Point mutations in a minibinder against a TIGR00725 family protein

The target was a TIGR00725 family protein with this sequence: MVTRIGVIGRDGEIPEKIKDICEQIGAEIAKKDCILICGGRTGVMEAACRGAKKAGGVTVGILQSTDKNEANQYVDIPITTGMGKIRNALVVISSDVLIAINGRTGTLSEIAIALNHGKPVVMVNGTSCVGEPLKDPNLFFADAKDAVGVALDLVK

The starting binder had this sequence: MEEKIKEIVEKLFELFIEVVKNDDLMEMIEFFKKEYEEKGLVKKVLNEIFLFMLVKSSDDEDETDEDDKKLLEIAKLIVELKNLINQ

This is the structural model for those sequences.
């Protein structure tokens, strides 16, 4: 069964350094023959999808709305839900492990759902993610270059 | 242990009442608080209700660092509650 790596993080405008990190991680997910799962929106999600596509990977976007055209241009497989922000649970549950990058409160909810389901979350160092103060045995930290490797080691 | 769970649940309701701005969500919180106080609720159901409320509150709380701090405290308590329920 192919490993599904969820990428969660800030929507909208993100710093160029964060875009570079997301593209690096997306590309590494693809190079490891994993599927990238995300919310299909912009910001962290789009940059990670772009990196994965450049490396020949497969991207899945689980969308809040009923219109598949709302997915960013780098999503191969848009899944429409019409669930709004409750769809965050589907991103988490569909993933074997999550990588969190530059997250705000929406990402915090996804981290909390992951930890509640016993799913590992790898926080990327230096990206100012809101969930950093959380303490849980399934919460891990890694530099961008190591994040996918750490995530794969956590998958049973 | 049952006393600790009660403390966490009561604190979660208090924090959500402080952070929620949506009238419909506030009515829902107050309904579940009343049901919990009068009848008790299955602990696993309570935990899922709090996760749902966290997701909905995130829609309303992207604007300030103080709201971020309250949502983080809520998330910590939800995780702690899950761990206690699973013991």
């Amino acid at each position: 069964m192919v490993t599904r790596i969820g990428v969660i993080g800030r929507d909208g405008e993100i710093p160029e350094k964060i875009k570079d990190i997301c593209e690096q991680i997306g590309a590494e997910i693809a190079k490891k023959d994993c599927i990238l799962i995300c919310g299909g929106r912009t910001g962290v999600m789009e940059a990670a999808c772009r990196g994965a596509k450049k490396a020949g990977g497969v991207t899945v976007g689980i969308l809040q709305s009923t219109d598949k055209n709302e997915a960013n241009q780098y999503v191969d497989i848009p899944i429409t839900t019409g669930m709004g922000k409750i769809r965050n649970a589907l991103v988490v549950i569909s993933s074997d492990v999550l990588i969190a990058i530059n997250g705000r409160t929406g990402t915090l909810s996804e981290i909390a759902i992951a930890l509640n389901h016993g799913k590992p979350v790898v926080m990327v160092n230096g990206t100012s993610c809101v969930g950093e103060p959380l303490k849980d045995p399934n919460l891990f930290f890694a530099d961008a270059k190591d994040a996918v490797g750490v995530a794969l080691d956590l998958v049973k | 242990m049952e006393e600790k769970i009660k403390e966490i649940v009561e604190k979660l309701f208090e924090l959500f009442i402080e952070v929620v701005k949506n009238d419909d969500l506030m009515e829902m919180i107050e309904f579940f608080k009343k049901e919990y106080e009068e009848k008790g609720l299955v602990k696993k159901v309570l935990n899922e209700i709090f996760l749902f409320m966290l997701v909905k509150s995130s829609d309303d709380e992207d604007e300030t660092d103080e709201d971020d701090k309250k949502l983080l405290e809520i998330a910590k308590l939800i995780v702690e509650l899950k761990n206690l329920i699973n013991q």

All structures and outcomes described here were predicted by computation, and none was measured in an experiment.

1. Once L54Q/K76W was made, the binder was predicted to grip the target more loosely than the starting design, which served as the first baseline. Binder L54, in helix 3, had rested against target S109, and binder K76, in helix 4, against target P133 and L134. The variant could not be placed reliably on the target, so its contacts were unknown. Either the polar glutamine or the bulky tryptophan may have spoiled the fit, and neither was kept.

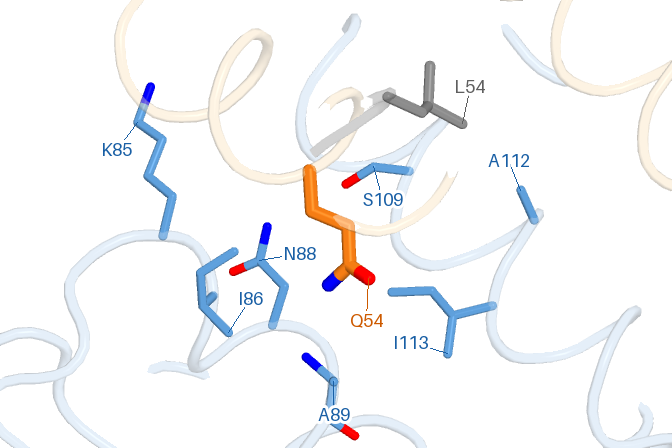
L54Q laid onto the baseline pose near target S109, A112 and I113, with the old side chain gray, the new one orange and target residues blue. In every panel, a dashed line is a polar contact in that particular model; a bond that most other predictions lack is treated as absent in the text.

2. Given L51G/D62E, the binder was expected to bind the target worse, and the baseline stood. In helix 3, binder L51 had covered target A112, I113 and N116, while binder loop residue D62 had hydrogen-bonded to target R104 and T105. No dependable model of the new complex emerged. Glycine removes a hydrophobic side chain and tends to destabilize helices, which made it a plausible cause, although the longer acid at position 62 could also have contributed.

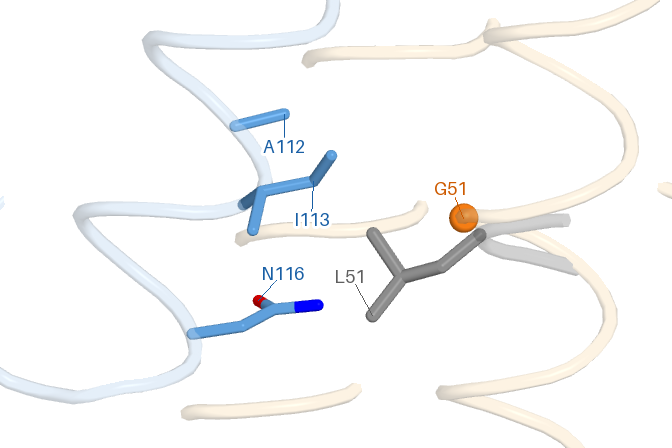
L51G beside target A112, I113 and N116.

3. When L54I was introduced, the modelled complex was weaker, and the mutation was dropped. The binder's leucine had lain against target S109, but with isoleucine the binding arrangement became uncertain. The two residues are equal in size and both hydrophobic, yet isoleucine branches closer to the backbone. This suggested that shape mattered at this position in helix 3.

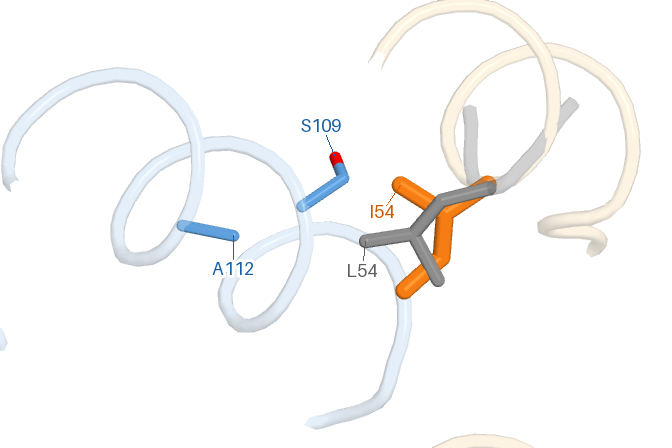
L54I with target S109 and A112.

4. The thing to know about S58L was that it weakened the predicted interaction with the target. Binder S58 sat in the loop between helices 3 and 4, in contact with target T105. The leucine variant found no well-defined position on the target and was set aside. A small, polar residue may have suited this turn of the chain better than a larger, greasy one.

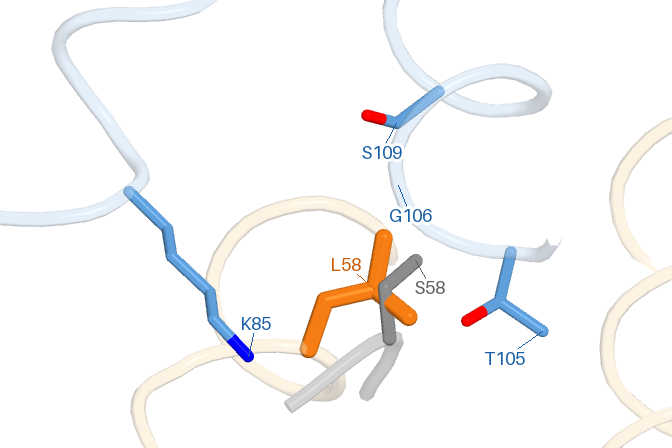
S58L among target K85, T105, G106 and S109.

5. As a result of E48H, predicted affinity was neither appreciably gained nor lost. Binder E48, in helix 3, had only grazed target N116, and histidine made no lasting contact. Elsewhere, binder D59 gained a backbone hydrogen bond to target T105, while binder V79 lost touch with target L115. Position 48 seemed to contribute little in this background, and the baseline was retained.

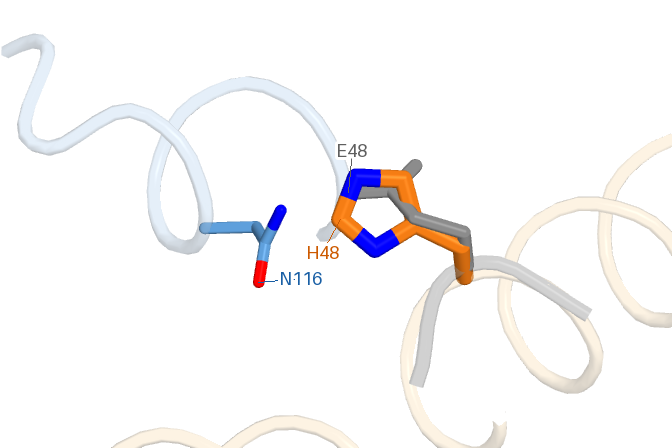
E48H next to target N116.

6. The K76G form of the binder was computed to grip the target about as tightly as the baseline. The lysine in helix 4 had lain across target P133 and L134, whereas glycine only skimmed target L134. Since the whole side chain could be removed at no clear cost, its contacts were probably worth little. The mutation was not carried forward.

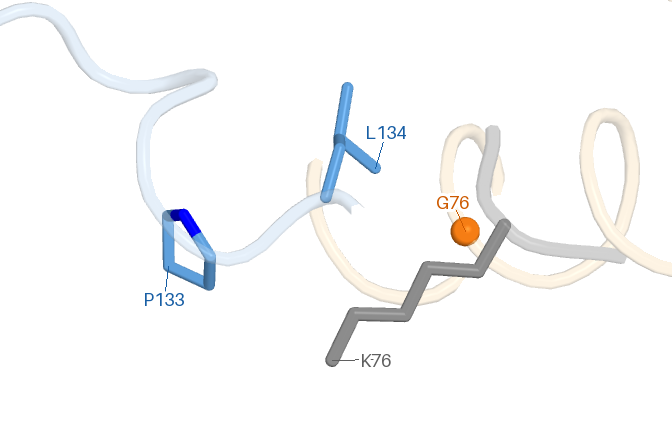
K76G opposite target P133 and L134.

7. With K56M in place, the binder was predicted to hold the target more tightly, and this variant became the baseline. Methionine preserved the contact from helix 3 to target I86, and a backbone hydrogen bond to target K85 appeared. An uncharged, hydrophobic side chain plausibly suited a spot next to an isoleucine and a positive lysine. Binder E48 also gained a hydrogen bond to target N116, and binder D59 a backbone hydrogen bond to target T105, although binder V79 left target L115.

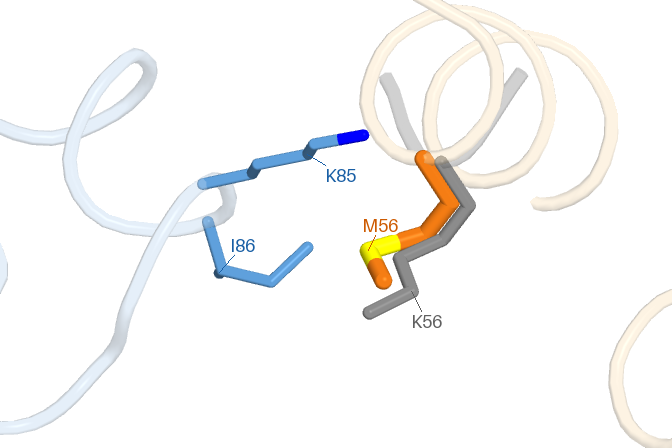
K56M alongside target K85 and I86.

8. When the binder was given E48V/K82H, it was expected to bind far worse, and both mutations were discarded. Binder E48 had been hydrogen-bonded to target N116. In helix 4, binder K82 had touched that same asparagine, hydrogen-bonded to the backbone of target L115 and formed a salt bridge with target D136. Valine's side chain cannot hydrogen-bond, and histidine is shorter than lysine and mostly neutral, so this polar network may have come apart. Without a trustworthy structure, or either mutation tested alone, the loss could not be apportioned.

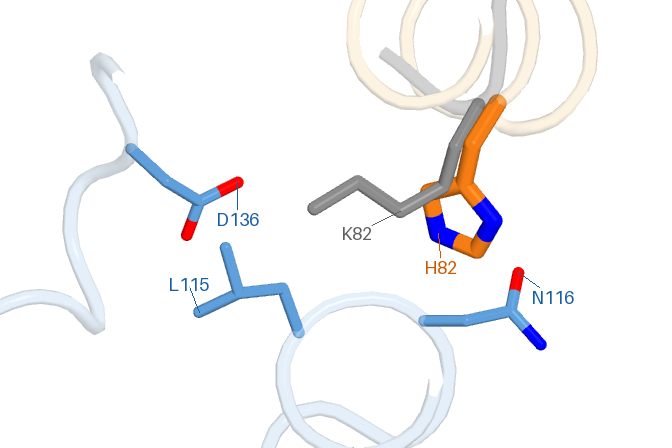
K82H laid onto the baseline pose near target L115, N116 and D136.

9. When N47V/K76D was introduced, the predicted complex was tighter, and both mutations joined the baseline. In helix 3, valine gave up the hydrogen bond from binder N47 to target N116. In helix 4, aspartate reduced the lysine's packing on target P133 and L134 to a light touch on the latter. These local losses did not explain the gain. It may have come indirectly, since binder E63 formed a salt bridge with target R104 and binder N83 a hydrogen bond with target D136, but neither mutation could be credited alone.

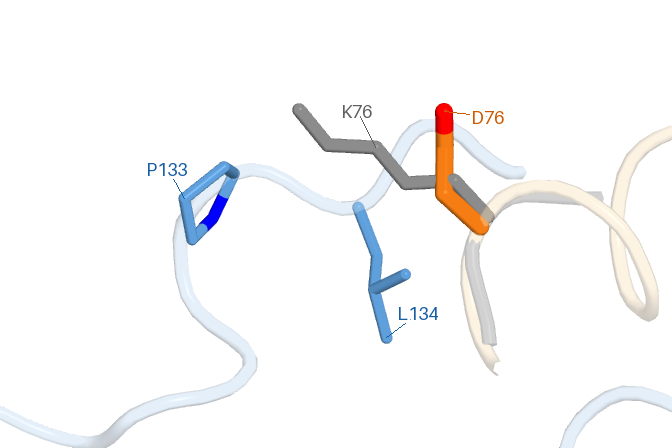
K76D near target P133 and L134.

10. The computed effect of D60N/L72E was to weaken the interaction, so the baseline stayed. In the binder's loop, the salt bridge from D60 to target K85 became a hydrogen bond from neutral asparagine. In helix 4, binder L72 had nestled against target L108, V130, P133 and L134, whereas glutamate reached only target L108 and V130. Losing a charge pair and pushing an acid into a hydrophobic patch were both plausible costs.

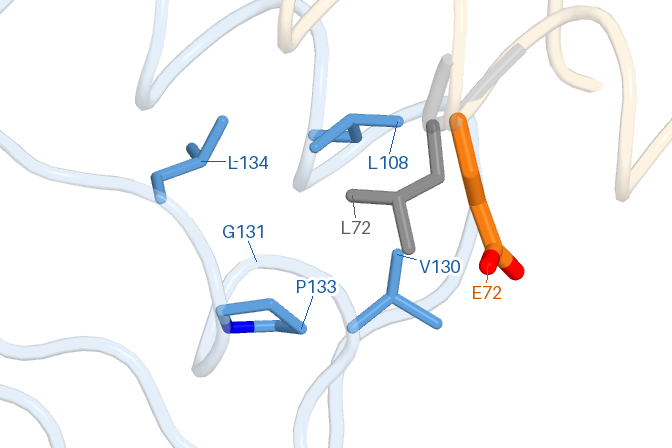
L72E amid target L108, V130, P133 and L134.

11. As a result of D68F, predicted affinity was lost, and the variant was not adopted. Binder D68, in helix 4, had formed a salt bridge with target R104 and touched target T105. Phenylalanine traded the bridge for packing against target R104, T105 and V130. Elsewhere, binder E48 lost its hydrogen bond to target N116, and binder L72 and V79 parted from target L134 and D136, respectively. In this background, the ring apparently did not repay those losses.

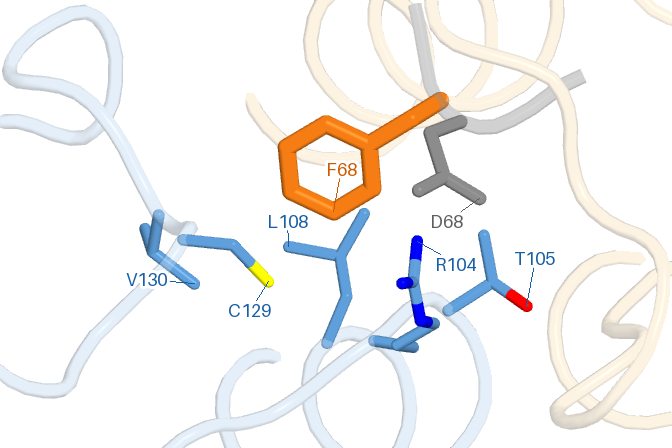
D68F with target R104, T105, L108 and V130.

12. The D59L form of the binder gripped the target less tightly in the prediction and was rejected. The aspartate in the loop had made a salt bridge with target R41, a backbone hydrogen bond to target T105 and a contact with target G106. Leucine retained only the backbone bond. Binder D60 also lost its bridge to target K85, and binder D68 its contact with target T105. A new backbone hydrogen bond from binder E63 to target R104 seemed too little compensation, suggesting that position 59 was better served by an acid.

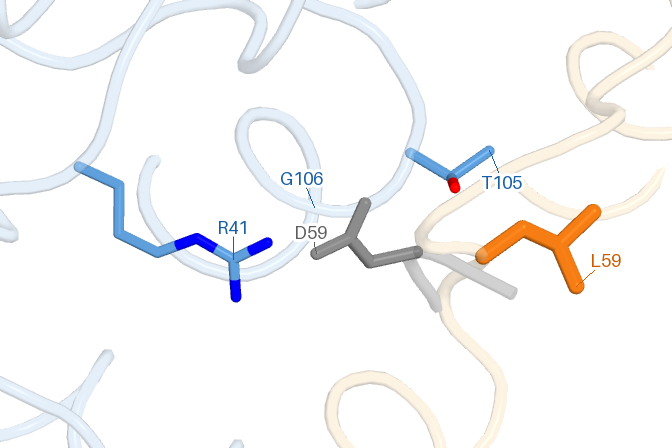
D59L beside target R41, T105 and G106.

13. Once S58T/A75F was made, the modelled grip was looser than that of the baseline, which was kept. Threonine preserved the serine's contacts with target K85 and T105. In helix 4, binder A75 had touched only target L108, while phenylalanine also reached target I111, A112, V130 and L134. However, binder V55 and M56 came away from target I86, and binder D59 lost its backbone bond to target T105. The ring may have wedged the rest of the interface apart, although an effect of threonine could not be excluded.

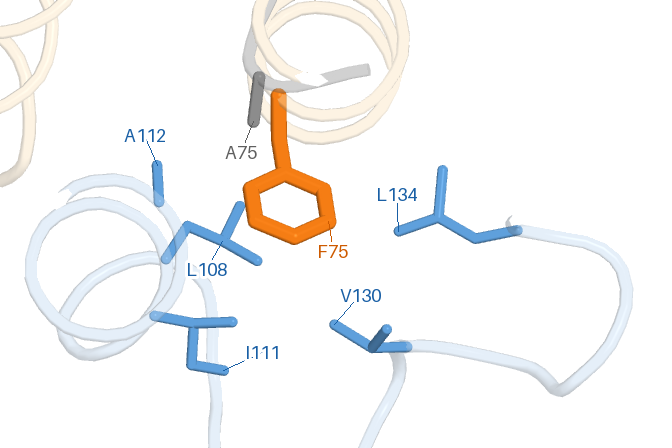
A75F among target L108, I111, A112, V130 and L134.

14. Given D76I, the binder was expected to bind the target better, and this became the new baseline. Like the aspartate before it, isoleucine only brushed target L134. Meanwhile, binder E63 lost its bridge to target R104, and binder L72 its contact with target L134, so the contacts did not account for the improvement. Isoleucine may simply have been more comfortable than an acid within helix 4 and beside a nonpolar surface.

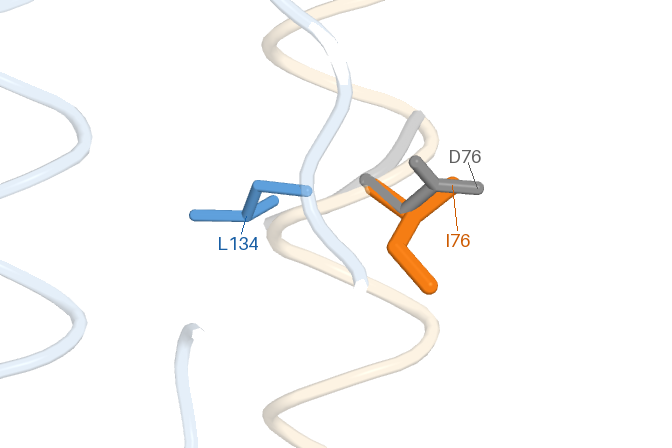
D76I next to target L134.

15. When D68F was introduced into the baseline carrying I76, the predicted complex was tighter, and the mutation was kept. The ring again replaced the salt bridge to target R104 with packing on target R104, T105 and V130. Binder K82 gained contact with target L115, while binder D59 and L72 left target G106 and V130, respectively. Unlike in variant 11, binder E48 and V79 gave up nothing. The two backgrounds differed only at position 76, so the value of this mutation appeared to depend on a residue two turns along the same helix.

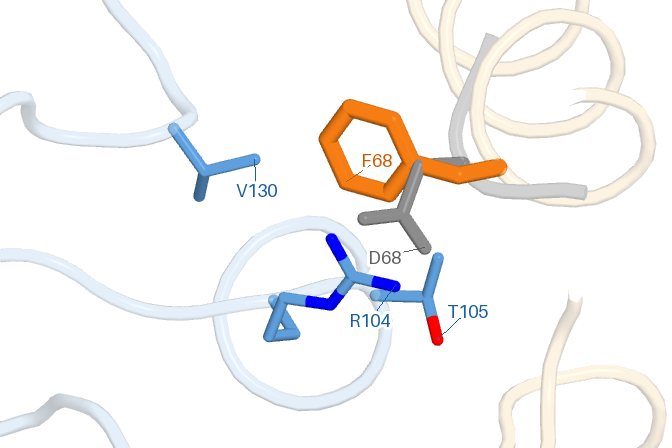
D68F against target R104, T105 and V130.

16. What F32Y/A75S did was strengthen the predicted interaction, and both mutations were carried forward. Binder position 32, in helix 2, made no stable target contact with either side chain, and binder S75 touched target L108 as alanine had. The changes appeared in the loop, where binder D59 gained hydrogen bonds to target T105 and the backbone of target G106, and binder D60 formed a salt bridge with target K85. A subtle shift in the binder's seating may have been responsible, but which mutation caused it was unresolved.

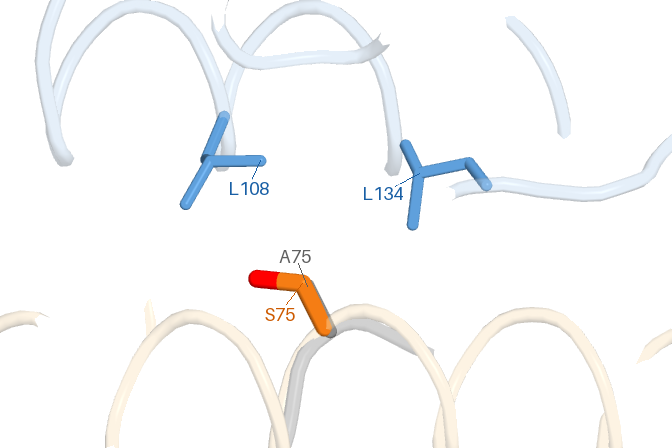
A75S near target L108 and L134.

The best design overall was variant 16, which carried F32Y/N47V/K56M/D68F/A75S/K76I and was predicted to bind far better than the start, with a confidently modelled interface. Its sequence was: MEEKIKEIVEKLFELFIEVVKNDDLMEMIEFYKKEYEEKGLVKKVLVEIFLFMLVMSSDDEDETDEDFKKLLEISILIVELKNLINQ

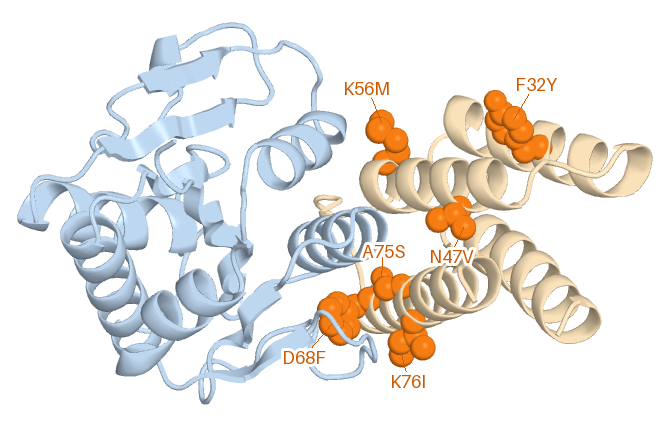
The whole final complex, with the target pale blue, the binder pale orange and the side chains that differ from the start as orange spheres.

Taken together, the predictions favored a binder with hydrophobic packing from two helices and an acidic loop between them. In helix 3, binder L51 and L54 covered target S109, A112 and I113, while binder F52, V55 and M56 gathered around target I86. Leucine was preferred to isoleucine at position 54, and methionine to lysine at 56. In the loop, the favored arrangement was a small S58, with D59 hydrogen-bonded to target T105 and G106, and binder D60 and E63 paired with target K85 and R104.

In helix 4, the predictions favored nonpolar F68, L71 and L72 over the surface formed by target T105, L108, V130 and P133, although the phenylalanine helped with isoleucine at binder position 76 and hurt with aspartate there. The better designs kept binder position 75 small and held a polar rim, in which binder E48, K82 and N83 engaged target N116 and D136. Leucine at binder position 58 or 59 was disfavored. On the less certain evidence of paired mutations, so were glycine at 51, an acid at 72, a large ring at 75, and the joint replacement of E48 and K82.